# Supplementary Note: Stepwise Replacements in a Nanobody Against an MntR Family Protein

The target is a transcriptional regulator MntR family protein from Lachnospiraceae; residues are numbered sequentially along each chain shown.

Target sequence: MDPARGPEFRRSGKKRMRRRRQKRKAGKRTAERKRGWEMKAYETHESEENYLESILMLSIDHRNVRAIDIANMLGFSKPSVSVALKRLREEGKVEVDERGFLSLTETGLKIAQSTYEKHLVLTDVLVALGVNAYTASQDACRIEHVLSPESFSKIKEYYHAHCKVEPKV

Starting nanobody sequence: QVQLVESGGGLVQAGGSLRLSCAASGFDLRLLSIYWYRQAPGKEREWVAAIVGIDDNTEYADSVKGRFTISRDNAKNTVYLQMNSLKPEDTAVYYCYVHTRNGYWGQGTQVTVSA

The two are predicted to dock like this:
């Protein structure tokens, strides 16, 4: 198993779930979702990026991607994943064919690629600064959703100038 | 099996041009960020250019801006590095690199620029 895929992804799903239309019960349900750490059965902007990135990562090796693959990779329940994918489909970011296979639309792919690039660059920079690979990947997962384009551009400049990218053989 | 094969290197006089190719099999380059690196004898491998994302956003090291152009042909699953106005300091082995968690390198192609 890829260390970057560790339990931390699987863990954060208990939020489970109810969202745009689900947020139509906005007052009460929003308050419930924000009390303490919640059972977020619902998804934030950051969570949507995680789903889109996961679809991209699984698609890289040309395999057919299903909702269960996303659930397994992220450690979320099937109901939570179903709700999130429905929202992403409604937003024009994900498609599902008649066989249940997921794909990214052009809009979804742009977001997934941007998120994945940030993950990879941030991980490599943290490792170059002396952070172990597992911690670096976990911290990159948290950071990748909140960086401005300006900040990431500067981080990439540092990455290109100072981070050794060596053959892994 | 993922495979990257560079080609198009060779000997050229200063001021000349070369086009390098990086052909991929085993994955779809459209989904990924593709980089060119180079390594001169006795030096560390250094980044040269990147093509990122479906919009083909490009980035270049300062030493090659205006002289090198990275592009790709999705139908051929191939990335190119057009190198113009070559200088002796561009002499190096050029590698393509696919930036993923695993990271994949080609075997490299030699570019030699004579004065």
């Amino acid at each position: 198993m890829d260390p970057a895929r560790g339990p931390e992804f699987r863990r954060s799903g208990k939020k489970r779930m109810r969202r745009r239309r689900q947020k139509r019960k906005a007052g009460k349900r929003t308050a419930e979702r924000k009390r303490g750490w919640e059972m977020k059965a619902y998804e934030t902007h950051e969570s949507e990026e995680n789903y889109l990135e996961s679809i991209l990562m699984l698609s890289i090796d040309h395999r057919n991607v299903r909702a269960i693959d996303i659930a397994n990779m992220l450690g979320f329940s099937k109901p939570s994943v179903s709700v999130a994918l429905k929202r992403l489909r409604e937003e024009g970011k994900v498609e599902v064919d008649e066989r249940g296979f997921l794909s990214l639309t052009e809009t979804g792919l742009k977001i997934a690629q941007s998120t994945y690039e940030k993950h990879l660059v941030l991980t490599d920079v943290l490792v170059a600064l002396g952070v172990n690979a597992y911690t670096a990947s976990q911290d990159a997962c948290r950071i990748e959703h909140v960086l401005s384009p300006e900040s990431f551009s500067k981080i990439k400049e540092y990455y290109h100038a100072h981070c050794k990218v060596e053959p892994k053989v | 099996q993922v495979q990257l094969v560079e080609s198009g290197g060779g000997l050229v006089q200063a001021g000349g041009s070369l086009r390098l190719s990086c052909a991929a099999s085993g994955f779809d380059l459209r989904l990924l960020s593709i980089y060119w690196y180079r390594q001169a004898p006795g030096k560390e491998r250094e980044w040269v250019a990147a093509i990122v994302g479906i919009d083909d956003n490009t980035e270049y090291a300062d030493s090659v801006k205006g002289r090198f152009t990275i592009s790709r042909d999705n139908a051929k699953n191939t990335v190119y590095l057009q190198m113009n106005s070559l200088k002796p300091e561009d002499t190096a082995v050029y590698y393509c690199y696919v930036h993923t968690r695993n990271g994949y390198w080609g075997q490299g192609t030699q570019v030699t620029v004579s004065a």

Every structure and outcome below is computed by a structure prediction model, and none has been tested by experiment.

## Step 1: glycine 53 to proline and glutamate 59 to isoleucine

Together, these two replacements in the second CDR loop are predicted to weaken binding strongly, so the starting design remains the working design. Gly53 makes only slight contact with the target's Gln113, while Glu59 forms a salt bridge with the target's Lys156, despite lying near the like-charged Glu117. With both changes, the model finds no reliable placement. Isoleucine cannot keep the salt bridge, which may contribute, but the two effects are not separated.

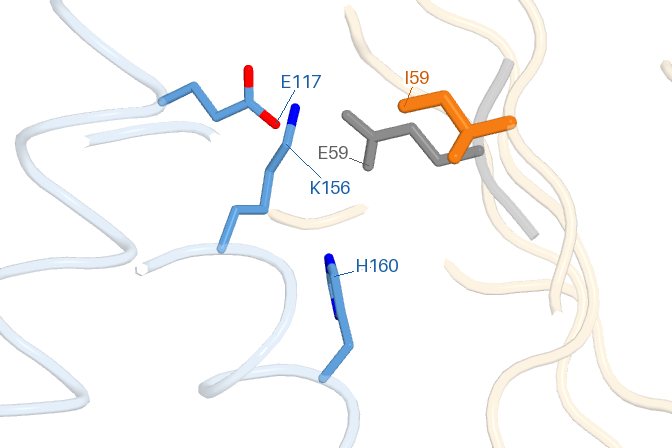
Close-up of glutamate 59 to isoleucine, with the old side chain gray, the new one orange, and the target's Glu117, Lys156 and His160 blue. Each close-up shows one of several predicted models, with close polar atoms joined by dashes; some don't hold up in repeat predictions, and the text doesn't count them.

## Step 2: glycine 53 to arginine and glutamate 59 to aspartate

This pair is strongly disfavored by the calculation, and the working design is unchanged. Arginine puts a long, charged side chain where glycine has none, near the target's Gln113. Aspartate keeps the negative charge of Glu59 but is shorter, which may suit the salt bridge to the target's Lys156 less well. Again no dependable pose emerges, and the loss cannot be assigned to either replacement.

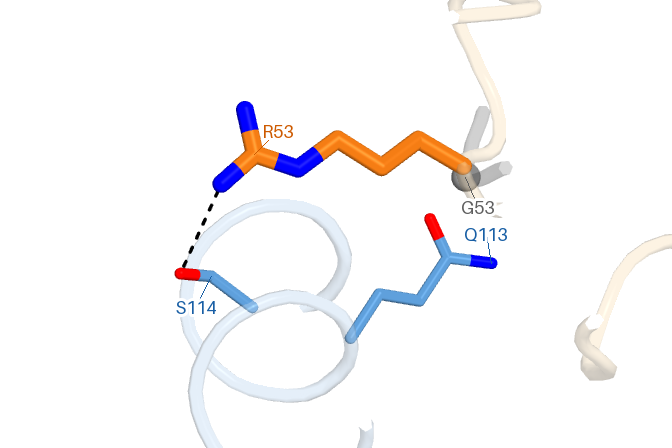
Close-up of glycine 53 to arginine, showing the target's Gln113 and Ser114.

## Step 3: serine 33 to aspartate

Predicted binding is greatly reduced by this single replacement in the first CDR loop, and the working design stays as it was. Ser33 sits lightly against the target's Glu117; Asp33 brings a second negative charge close to it. Elsewhere, the binder's His99 loses its packing against the target's Val121, and Trp105 loses a hydrogen bond to the backbone of the target's Glu166. Repulsion between like charges may play a part, though the contacts do not establish that it explains so large a drop.

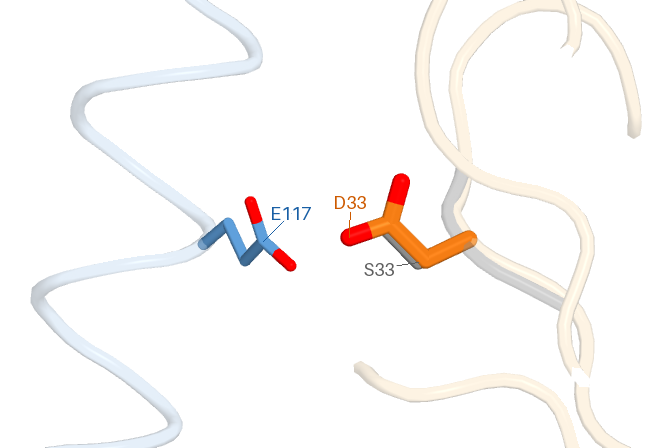
Close-up of serine 33 to aspartate beside the target's Glu117.

## Step 4: arginine 30 to tyrosine and leucine 32 to phenylalanine

The calculation favors this pair in the first CDR loop, and both replacements enter the working design. Arg30 contributes a backbone hydrogen bond to the target's Gln113; Tyr30 keeps it and also packs against the target's Leu109. Leu32 touches the target's Ile60, whereas Phe32 reaches Leu56, Ile60 and Tyr116. The binder's Val2 and Phe27 now meet Ile60 too, although His99 and Trp105 lose some contacts. Larger aromatic side chains probably cover this nonpolar surface better, but the step does not show how much each one adds.

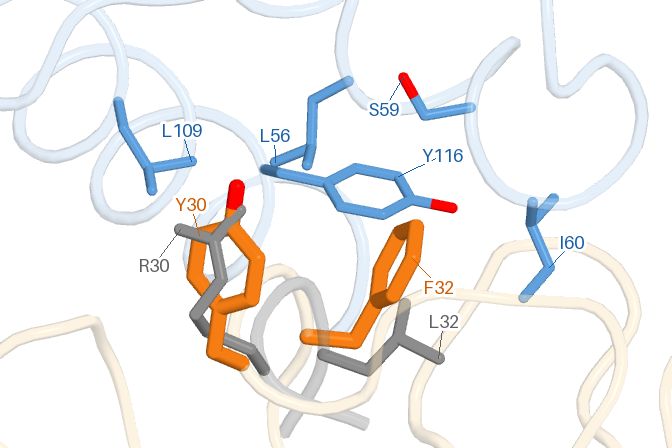
Close-up of arginine 30 to tyrosine and leucine 32 to phenylalanine, with the target's Leu56, Ser59, Ile60, Leu109 and Tyr116.

## Step 5: tyrosine 104 to tryptophan

Tryptophan at this position in the third CDR loop is predicted to weaken binding strongly and is not carried forward. Both the old and the new side chain pack on the target's Ile60. Around them, the binder's Tyr35 and His99 gain hydrogen bonds to the target's Glu117, while Val2 and Phe27 lose their hold on Ile60. The bulkier ring may crowd out these neighbors, an inference from size alone.

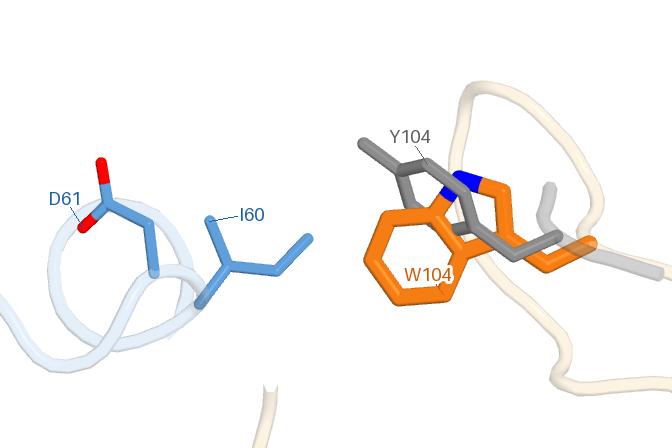
Close-up of tyrosine 104 to tryptophan, with the target's Ile60 and Asp61.

## Step 6: serine 33 to aspartate, with Tyr30 and Phe32 present

The replacement from step 3, now made in the new working design, is predicted to strengthen binding, and Asp33 is carried forward. Ser33 has no steady contact with the target here, and Asp33 again lies near the like-charged Glu117. The only other recorded change is that the binder's Glu59 no longer packs along the target's Lys156. These contacts do not explain the gain. What differs from step 3 is the surrounding loop, so the effect of this residue appears to depend on its context.

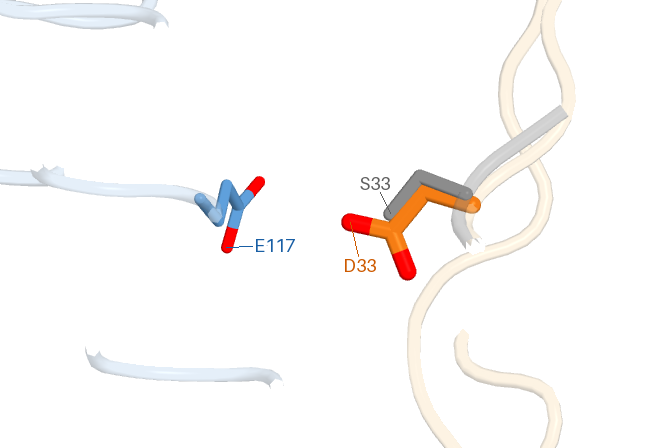
Close-up of serine 33 to aspartate in the updated design, with the target's Glu117.

## Step 7: leucine 31 to valine and glycine 53 to valine

Made together, these replacements bring a large predicted loss of binding, and the working design keeps Leu31 and Gly53. Leu31 packs on the target's Leu56 and Leu109 and makes a backbone hydrogen bond to Gln113; Gly53 only grazes Gln113. The variant has no trustworthy pose. Valine is nonpolar but smaller than leucine, so it may fill the space at position 31 less well. The share due to position 53 is unknown.

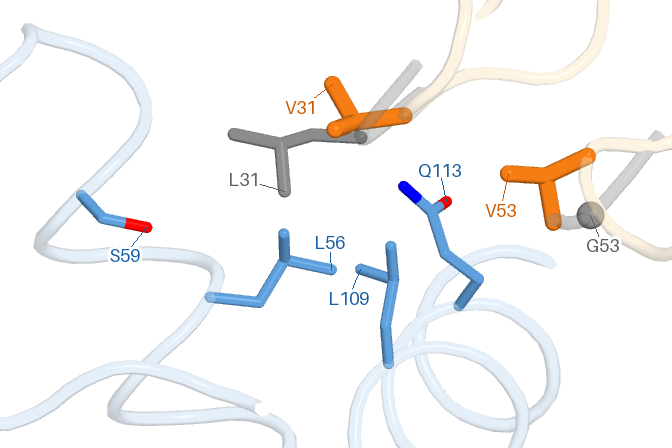
Close-up of leucine 31 to valine and glycine 53 to valine, with the target's Leu56, Ser59, Leu109 and Gln113.

## Step 8: leucine 31 to glutamine and histidine 99 to valine

This combination is strongly disfavored by the calculation and is set aside. Glutamine places a polar group where Leu31 meets the target's Leu56 and Leu109. Valine removes the ring of His99, which packs on the target's Leu120 and Tyr159 and hydrogen-bonds to Tyr159. The predicted placement becomes unreliable. Either loss could matter, and the step does not tell them apart.

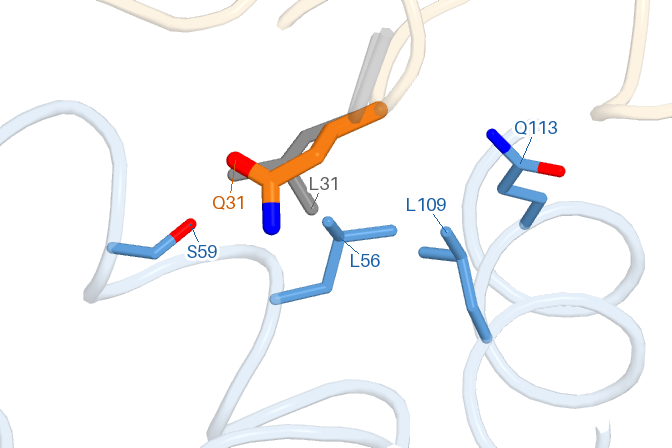
Close-up of leucine 31 to glutamine, with the target's Leu56, Ser59, Leu109 and Gln113.

## Step 9: phenylalanine 32 to leucine and valine 52 to isoleucine

Predicted binding falls sharply with this pair, so the working design does not change. Phe32 packs against the target's Leu56, Ser59, Ile60 and Tyr116, while Val52 makes only marginal contact with Glu117. No firm pose is found for the variant. Leucine is smaller and lacks the aromatic ring, a plausible source of the loss, though isoleucine 52 is not excluded.

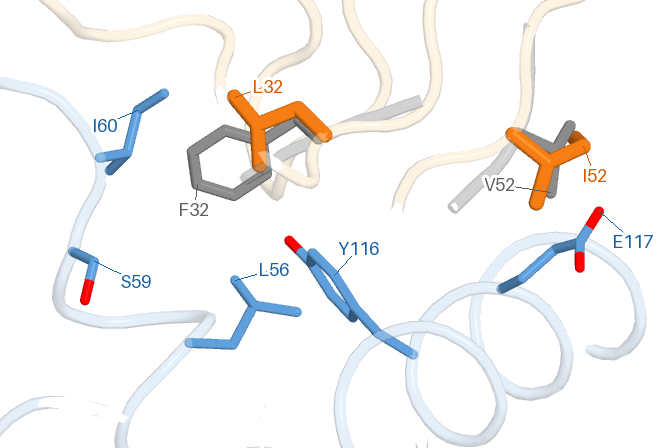
Close-up of phenylalanine 32 to leucine and valine 52 to isoleucine, laid onto the earlier design's pose, with the target's Leu56, Ser59, Ile60, Tyr116 and Glu117.

## Step 10: tyrosine 30 to arginine

Restoring the starting residue here is predicted to weaken binding, and Tyr30 stays. Arg30 keeps the backbone hydrogen bond to the target's Gln113 but gives up the packing on Leu109. Nearby, the binder's Gly26 and Asp28 lose hydrogen bonds to the target's His62, and Leu31 loses its contact with Leu56. A charged side chain is probably a poorer partner for Leu109 than an aromatic one.

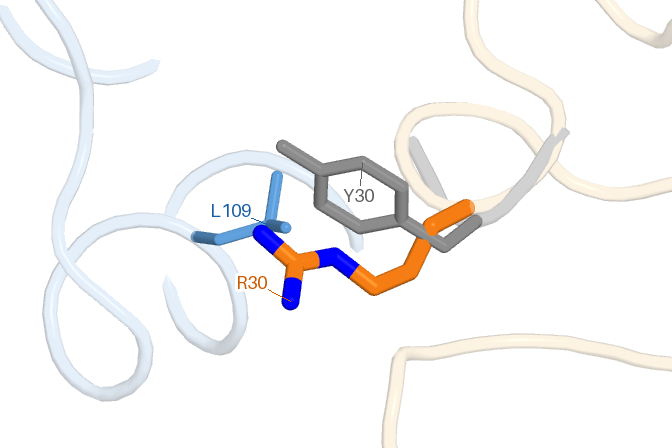
Close-up of tyrosine 30 to arginine, with the target's Leu109.

## Step 11: phenylalanine 32 to leucine

Alone, this return to the starting residue is predicted to weaken binding strongly, and Phe32 is retained. The binder shifts on the target, leaving Leu32 with little more than a light touch on Gln113 in place of the four-residue contact made by Phe32. Val2 also loses its packing on the target's Ile60 and Asp61, and Gly26 its hydrogen bond to His62. The smaller side chain seems unable to anchor the loop in the same way.

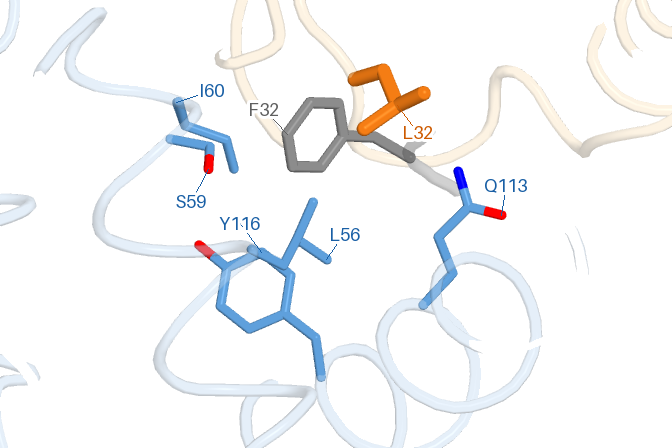
Close-up of phenylalanine 32 to leucine, with the target's Leu56, Ser59, Ile60, Gln113 and Tyr116.

## Step 12: aspartate 28 to threonine

The calculation strongly disfavors threonine at this position in the first CDR loop, and Asp28 remains. Asp28 hydrogen-bonds to the target's His62. Threonine is also polar but carries no charge, which may make it a weaker partner for histidine. Since the variant has no reliable pose, the fate of this bond cannot be read from the model.

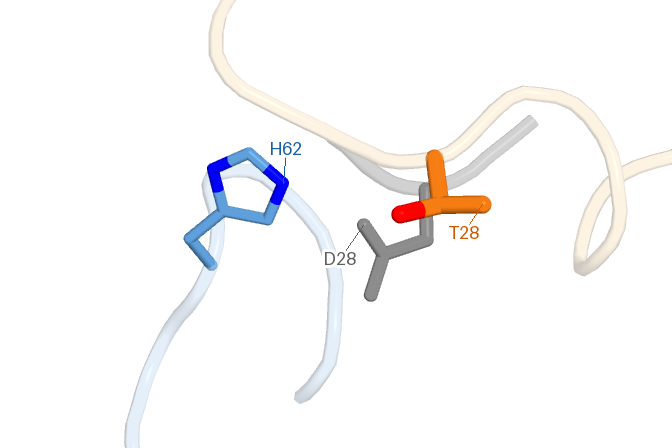
Close-up of aspartate 28 to threonine, laid onto the earlier design's pose, with the target's His62.

## Step 13: isoleucine 54 to lysine

Lysine 54 is predicted to weaken binding strongly, leaving the working design as it is. In the second CDR loop, Ile54 packs on the target's Glu106, Leu109 and Lys110 and makes a backbone hydrogen bond to Gln113. With lysine, the model does not settle on a dependable pose. A likely reason is that a charged group replaces a nonpolar one beside Leu109.

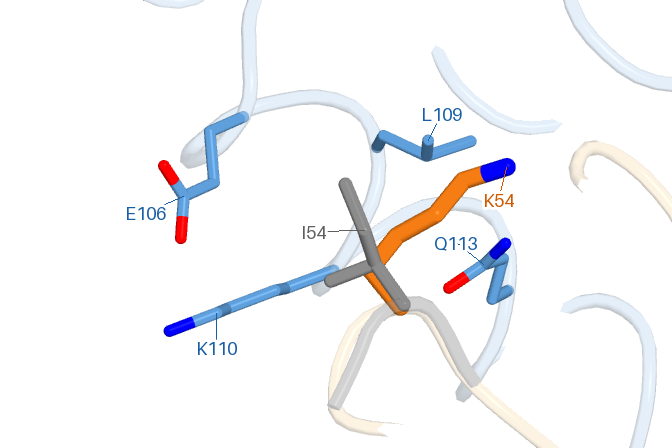
Close-up of isoleucine 54 to lysine, laid onto the earlier design's pose, with the target's Glu106, Leu109, Lys110 and Gln113.

## Step 14: phenylalanine 27 to asparagine and threonine 100 to phenylalanine

Predicted binding is much reduced by the two replacements together, and neither is kept. Phe27 packs on the target's Ile60; Asn27 instead hydrogen-bonds to that residue's backbone. Thr100 packs on Tyr116, and Phe100 adds Ile60. The binder's Arg101 gains a salt bridge with the target's Asp61, but Val2 loses Ile60 and Asp61, and Gly26 loses its bond to His62. Exchanging a nonpolar ring for a polar group at position 27 may be costly, yet the pair leaves this unproven.

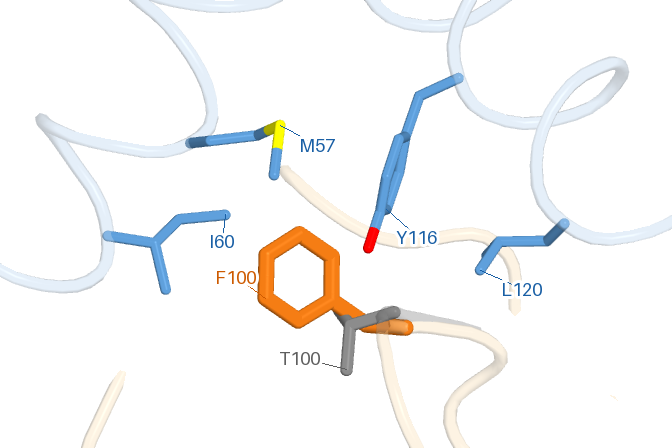
Close-up of threonine 100 to phenylalanine, with the target's Met57, Ile60, Tyr116 and Leu120.

## Step 15: histidine 99 to phenylalanine

Predicted binding is essentially unchanged, and the working design keeps His99. Phe99 still packs on the target's Leu120 and Tyr159 and adds Val121, but it gives up the hydrogen bond to Tyr159. A few contacts made by Val2, Gly26 and Tyr35 also disappear. Added nonpolar contact may roughly offset the lost polar one.

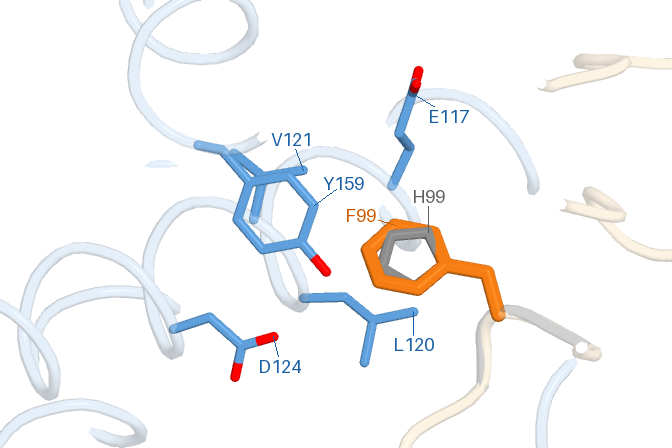
Close-up of histidine 99 to phenylalanine, with the target's Glu117, Leu120, Val121, Asp124 and Tyr159.

## Step 16: arginine 101 to isoleucine

This replacement in the third CDR loop is favored by the calculation, and Ile101 joins the working design. Arg101 offers only a backbone hydrogen bond to the target's Tyr116. Ile101 preserves it and packs on Met57, Tyr116 and Leu120, while Val2 loses Asp61 and Gly26 loses its bond to His62. A nonpolar side chain probably suits these largely nonpolar neighbors better than a charged one.

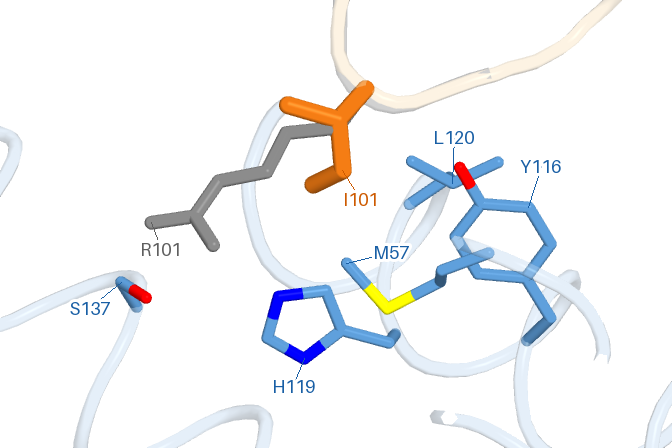
Close-up of arginine 101 to isoleucine, with the target's Met57, Tyr116, His119, Leu120 and Ser137.

## The final design

The best design overall is the one reached at step 16, carrying Tyr30, Phe32, Asp33 and Ile101. It is predicted to bind far more strongly than the starting design.

Final nanobody sequence: QVQLVESGGGLVQAGGSLRLSCAASGFDLYLFDIYWYRQAPGKEREWVAAIVGIDDNTEYADSVKGRFTISRDNAKNTVYLQMNSLKPEDTAVYYCYVHTINGYWGQGTQVTVSA

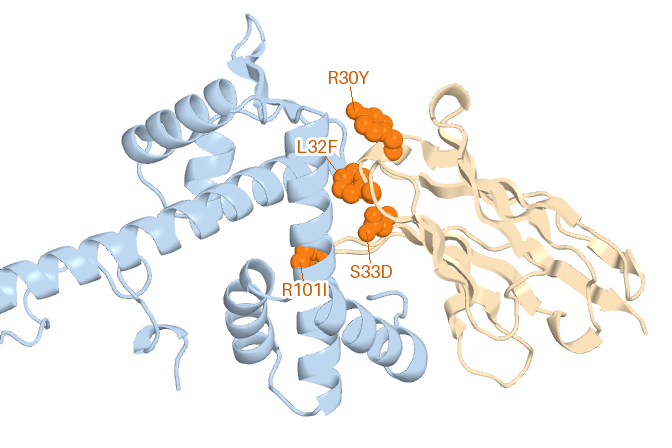
The whole final complex, with the target pale blue, the binder pale orange, and the side chains that differ from the start shown as orange spheres.

## What this target wants from a binder

The predictions favor a binder that covers the nonpolar helical surface formed by the target's Leu56, Met57, Ile60, Leu109, Tyr116 and Leu120. Position 32 carries much of this contact and needs a large aromatic side chain: phenylalanine outperforms leucine when that change is made alone. Tyrosine is likewise favored over arginine at position 30, and isoleucine over arginine at position 101. Position 54 calls for a nonpolar residue rather than lysine. Leucine 31 looks well matched to Leu56 and Leu109, but both of its replacements were tested alongside others.

Polar contacts matter at the edges. Asp28, beside the target's His62, is favored over threonine. Glu59, paired with Lys156, is best kept, though its role is not isolated from that of Gly53. Position 99 accepts histidine or phenylalanine about equally; valine appears only in a losing pair. Tyrosine is preferred to the bulkier tryptophan at position 104.

Asp33 is a caution against fixed rules: it is disfavored in the starting loop and favored once Tyr30 and Phe32 are present, for reasons the contacts do not reveal. What the predictions advise against most clearly is trimming the aromatic ring at position 32 or placing a charge at positions 30, 54 or 101, where the target offers nonpolar partners.